Researcher: The binder covers a surface of strands and adjoining loops, plus a helix residue, on a CRM domain-containing protein from a Candidatus Pacearchaeota archaeon.

The target is MTVQSEVKFQLGKNLVTPGAIKAIDNSLKTHKRVRISVLKAATRDRTELKKIAEEIKSKTEKKTEYRILGYTIILIKQ

The starting 79-residue minibinder is MSLFEYFYLVALYLSEGRFEASMEALQEAYIAAEENEEEKEKMQKFVDEYNEAFGKYEEQGNAEKLLEVFYYLYYKYFN

Predicted starting complex, target first:
């Protein structure tokens, strides 16, 4: 019905793939923020969550900042 | 829905023992705060301290202790 303010993704066992980066970048063309849920089966390690977030931030063409809330990474286009 | 209303939902869901629902509400609060620089700064500080407590008490199933931490941090940064 209406314009979505955000898009949600899930990361599984393959974690940060080139396809995931492309999808995130495409979503950032039309959305200010993206939520990326890291499945529990992939990791419960908070140090690894931070590494995943940094990898996504570094590999996307759009400039973003991120915040981790629980096991979800919130990317915000700058 | 306002930042304050989302914080109310966090507390409500924690009082019901609903960890996942409470975190979803907190994510909405974080997003709502992004439109105001003062609220954004406070939310960032709140989350920096809250994340470890959430993981710890969710693993223990201790929503009551997490709710205590939530109220402590809320008053610390939004009072």
């Amino acid at each position: 019905m209406t314009v979505q303010s955000e898009v949600k993704f899930q990361l599984g066992k393959n974690l940060v793939t080139p396809g995931a980066i492309k999808a995130i970048d495409n979503s950032l063309k039309t959305h200010k923020r993206v939520r990326i849920s890291v499945l529990k089966a992939a990791t419960r390690d908070r140090t690894e969550l931070k590494k995943i977030a940094e990898e996504i931030k570094s590999k996307t063409e759009k400039k973003t900042e991120y915040r981790i809330l629980g096991y979800t990474i919130i990317l915000i286009k700058q | 829905m306002s930042l304050f209303e989302y914080f109310y939902l966090v507390a409500l869901y924690l009082s019901e023992g609903r960890f996942e629902a409470s975190m979803e509400a907190l994510q909405e609060a974080y997003i709502a705060a992004e439109e105001n620089e003062e609220e954004k700064e406070k939310m960032q500080k709140f989350v920096d301290e809250y994340n470890e407590a959430f993981g710890k008490y969710e693993e223990q199933g201790n929503a009551e202790k997490l709710l205590e931490v939530f109220y402590y941090l809320y008053y610390k940064y939004f009072n």

How are swaps judged?

Modeller: Structures and effects on binding are all computed, not measured. Each variant is compared with the template, the best design so far.

Researcher: What about Gly55Asp, in binder helix 3? The glycine grazes target Tyr71.

Modeller: The predicted effect is neutral, so the template stays. Aspartate forms a salt bridge with target Arg46, apparently insufficient alone.

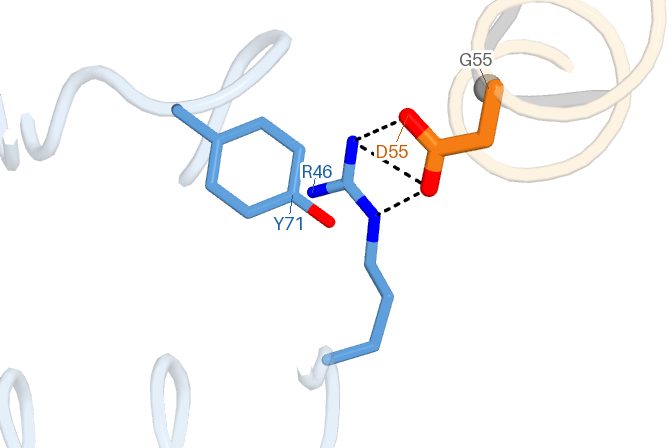
Gly55Asp with target Arg46 and Tyr71; close-ups show old side chains gray, new ones orange and target residues blue. Each close-up shows one of several predicted models, with close polar atoms joined by dashes; the text counts only contacts that most of the models share.

Researcher: And Val47Gln, in the same helix? Valine rests against target Arg67 and Leu69.

Modeller: The modelled interface deteriorates, and the binder's placement becomes uncertain. A polar amide may suit the leucine poorly.

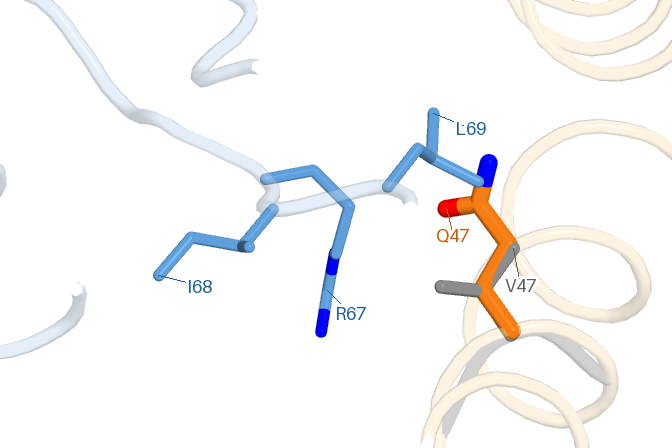
Val47Gln, overlaid on the template's pose, with target Arg67, Ile68 and Leu69.

Researcher: Asn51Leu? This helix 3 asparagine touches target Arg46 and hydrogen-bonds to the backbone of Ile68 and Gly70.

Modeller: The predicted effect is negative, with no reliable placement. Leucine's side chain cannot make those hydrogen bonds, a likely cause.

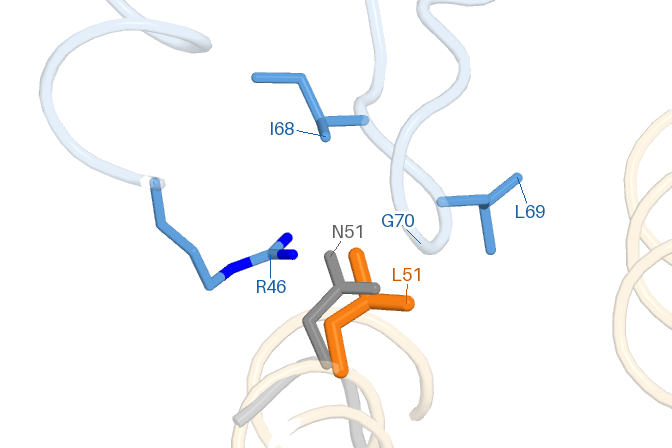
Asn51Leu, overlaid on the template's pose, with target Arg46 and Ile68 through Gly70.

Researcher: Glu35Lys reverses a charge in a binder loop, where glutamate brushes target Lys32.

Modeller: The modelled interaction is essentially unchanged, and the swap is dropped. Lysine finds no lasting partner, suggesting a peripheral position.

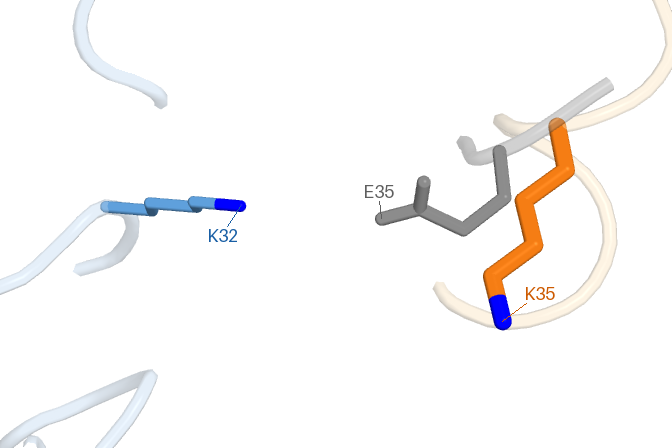
Glu35Lys with target Lys32.

Researcher: What about Glu28Asp/Phe54Trp/Gly55Asp? Glu28, in helix 2, pairs with target Arg35 but lies near the like-charged Glu6. In helix 3, Phe54 covers target Gly70 and Gly55 skims Tyr71.

Modeller: The modelled interface improves, and this becomes the template. Asp28 keeps the Arg35 bridge, Trp54 lightly contacts Arg46 and Gly70, and Asp55 bridges to Arg46 while touching and hydrogen-bonding to Tyr71. Less repulsion from Glu6 and a better-held Tyr71 loop may contribute, but no single swap can take the credit.

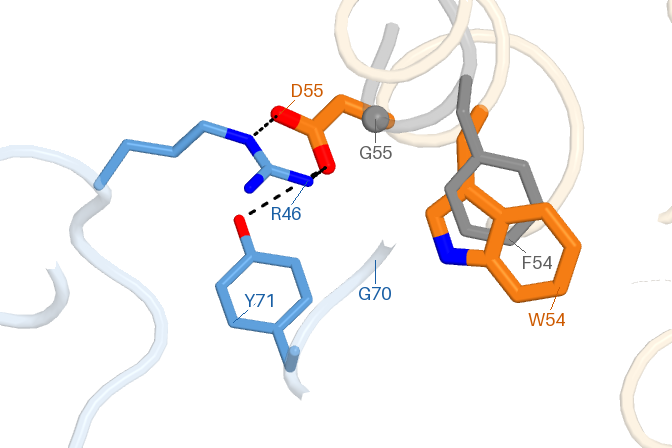
Phe54Trp and Gly55Asp with target Arg46, Gly70 and Tyr71.

Researcher: Asp48Trp? This helix 3 aspartate forms a salt bridge with target Arg67.

Modeller: The modelled interaction gets weaker. Tryptophan makes no stable contact, binder Gln44 leaves Arg67, and binder Lys40 now sits near that arginine. Trading attraction for repulsion probably hurts.

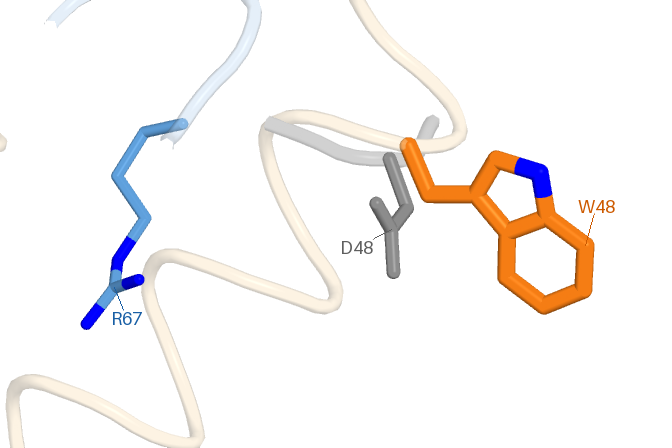
Asp48Trp with target Arg67.

Researcher: Val47Arg puts a charge where valine meets target Arg67 and Leu69.

Modeller: Its predicted effect is negative. Arginine lies against target Ile68 and Leu69. Target Arg67 gains a bridge to binder Glu34, but loses binder Gln44 and Asp48 and nears binder Lys40. The long side chain seems to disturb Arg67's surroundings.

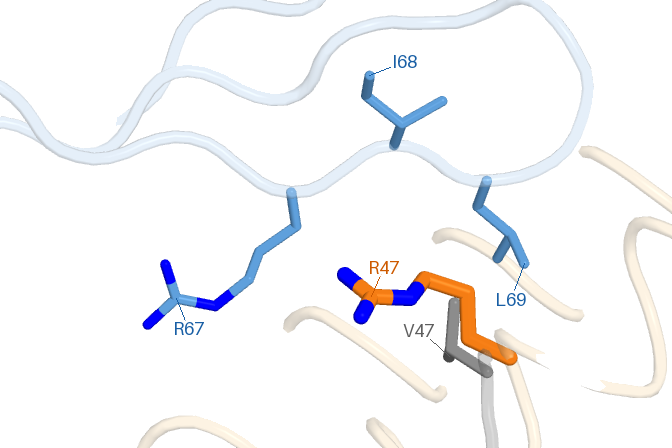
Val47Arg with target Arg67, Ile68 and Leu69.

Researcher: Asn51Trp, replacing the asparagine bonded to the target's Ile68 and Gly70 backbone?

Modeller: The modelled interface deteriorates sharply, and no dependable arrangement emerges. Like leucine, tryptophan cannot reproduce the amide's bonding, and its bulk probably adds crowding.

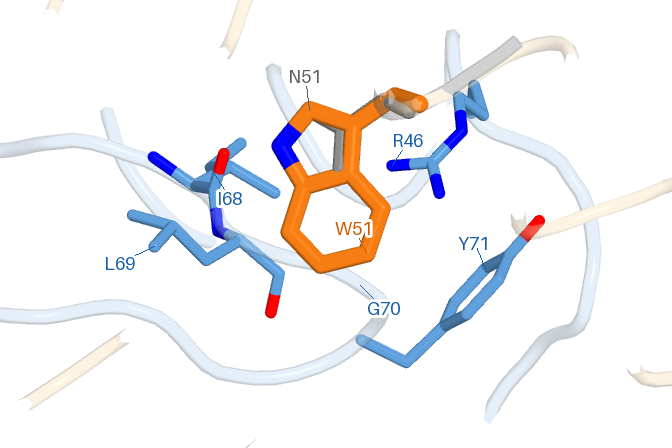
Asn51Trp, overlaid on the template's pose, with target Arg46 and Ile68 through Tyr71.

Researcher: Val47Tyr places a ring at valine's contact with target Arg67 and Leu69.

Modeller: The modelled interaction weakens. Tyrosine hydrogen-bonds to Arg67 and contacts it, Ile68 and Leu69, while binder Tyr30 reaches target Ile76. However, binder Asp48 loses its Arg67 bridge. All the replacements here are larger than valine, so space may be limiting.

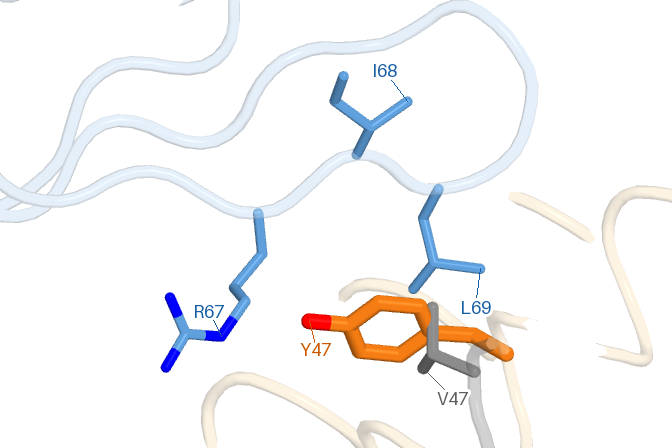
Val47Tyr with target Arg67, Ile68 and Leu69.

Researcher: Ile31Ser/Lys40Ile/Glu58Lys? Ile31, in helix 2, touches target Arg33 and Ile74. In helix 3, Lys40 pairs with target Glu65, and Glu58 has no consistent partner.

Modeller: The predicted effect is strongly negative, and the binding position is unresolved. Losing a hydrophobic contact, losing a salt bridge or adding positive charge could each matter; this variant cannot separate them.

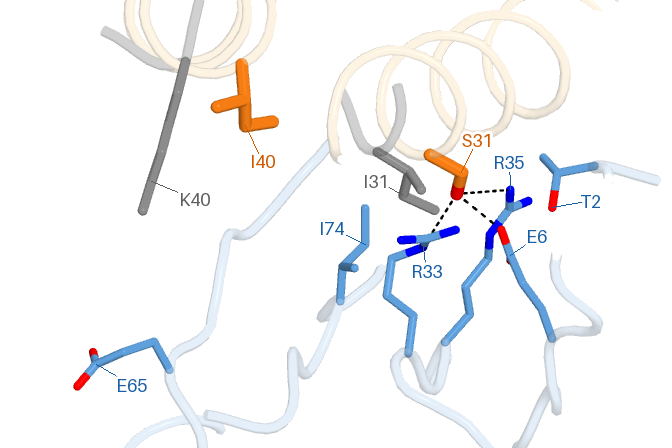
Ile31Ser and Lys40Ile with target residues including Arg33, Glu65 and Ile74.

Researcher: Glu24Trp, in helix 2? Glutamate makes glancing contact with target Lys8 and Arg35.

Modeller: The modelled interface deteriorates, although tryptophan settles against both. These basic residues probably prefer an acidic neighbour to a large ring.

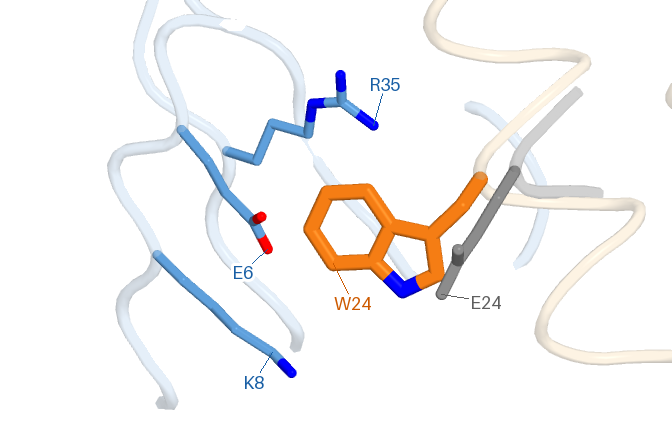
Glu24Trp with target Glu6, Lys8 and Arg35.

Researcher: Trp54Tyr? The tryptophan only skims target Arg46 and Gly70.

Modeller: The modelled interaction gets weaker. Tyrosine retains just the faint Gly70 contact. Tryptophan's broader ring may cover this edge better, though such light contacts explain little.

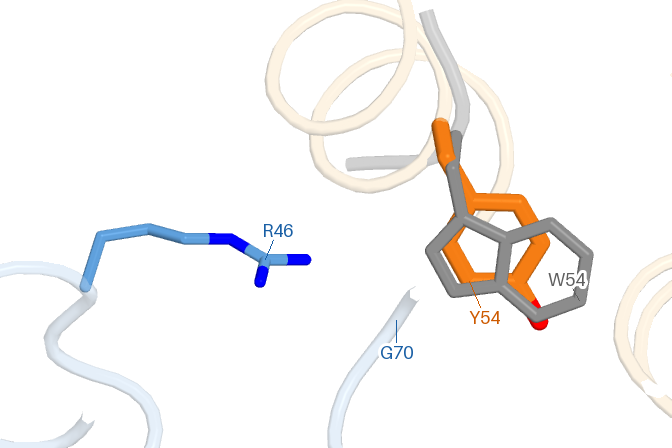
Trp54Tyr with target Arg46 and Gly70.

Researcher: Ile31Ala shortens the side chain lying on target Arg33 and Ile74.

Modeller: Here the predicted effect is negative. Alanine still meets Arg33 but misses Ile74. That suggests hydrophobic reach matters, consistent with the earlier serine-containing variant.

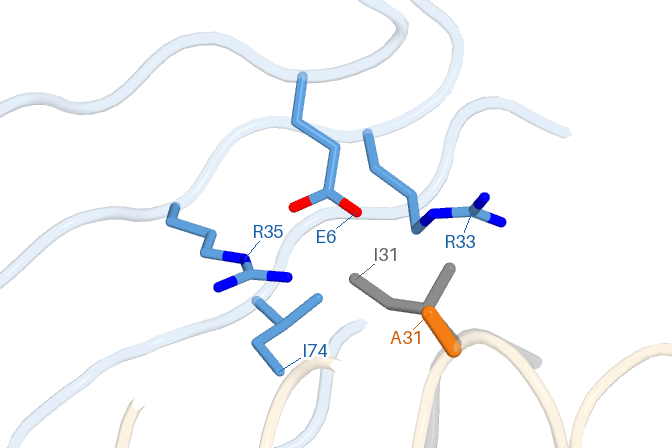
Ile31Ala with target residues including Arg33 and Ile74.

Researcher: Gln44Ala, in helix 3? Glutamine leans on target Arg67.

Modeller: The modelled interface improves, making this the template. Alanine hardly reaches Arg67. It may give the arginine room or favor the helix, but the contacts don't establish why.

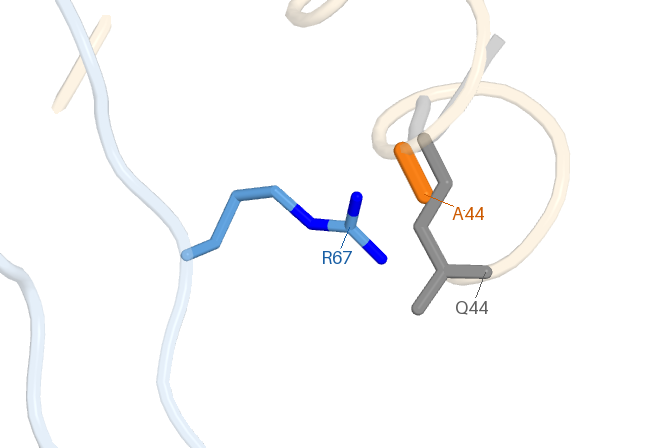
Gln44Ala with target Arg67.

Researcher: Tyr30Trp, in helix 2? Tyrosine sits against target Arg67, Leu69 and Ile74.

Modeller: The modelled interaction weakens. Tryptophan keeps Arg67 and Leu69 and adds a backbone hydrogen bond with Arg67, but loses Ile74. Binder Glu34 leaves target Ile76, and binder Val47 and Asp48 both lose Arg67. The larger ring probably disrupts its neighbours.

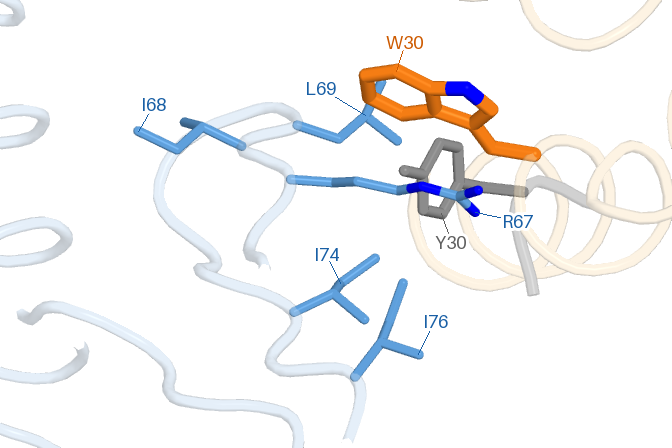
Tyr30Trp with target Arg67, Ile68, Leu69, Ile74 and Ile76.

Researcher: Ala63Gly? This alanine, in a binder loop, has no regular contact with the target.

Modeller: The predicted effect is positive, and the swap joins the template. Glycine makes no regular contact either, but binder Trp54 now nestles against target Gly70 and Tyr71. Binder Asp55 lies closer against Arg46 and less against Tyr71. A more flexible loop may let helix 3 settle differently.

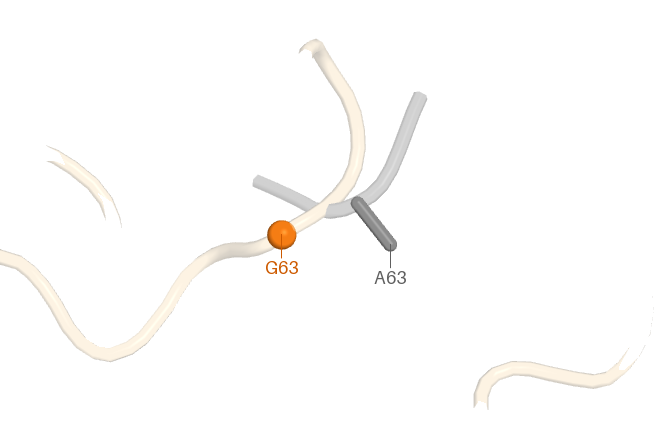
Ala63Gly, with no target residue near enough to draw.

Researcher: Which design is best overall?

Modeller: The one carrying Glu28Asp/Gln44Ala/Phe54Trp/Gly55Asp/Ala63Gly. Its modelled interaction is far stronger than the starting design's, and its interface is confidently predicted.

Its sequence is MSLFEYFYLVALYLSEGRFEASMEALQDAYIAAEENEEEKEKMAKFVDEYNEAWDKYEEQGNGEKLLEVFYYLYYKYFN

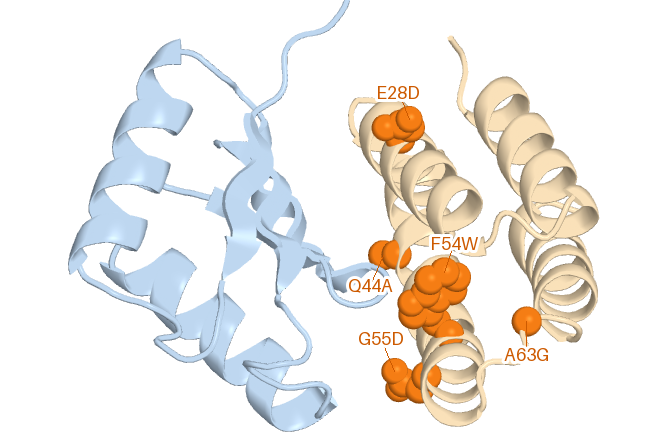
The final complex, target pale blue and binder pale orange, with side chains that differ from the start as orange spheres.

Researcher: What does this target want from a binder?

Modeller: The predictions favor a closely fitted nonpolar centre over target Leu69 and Ile74, supplied by binder Met23, Tyr30, Ile31 and compact Val47. Binder amides reach the target backbone: Asn51 at Ile68 and Gly70, and Gln27 at Leu69, although Met23 and Gln27 were never varied. Tryptophan suits binder position 54, over target Gly70 and Tyr71, with alanine favored at 44 and glycine at 63.

Around this centre, binder acids meet target bases: Glu24 with Lys8, Asp28 with Arg35, Glu34 with Lys32, Asp48 with Arg67, Asp55 with Arg46 and Glu58 with Arg44. Not every bridge is shown to help individually.

The predictions argue against enlarging binder positions 30 or 47, shrinking 31, replacing Asn51 with a hydrophobic residue, or trading the acids at 24 and 48 for tryptophan. They especially disfavor new contacts that cost the Asp48 bridge to target Arg67.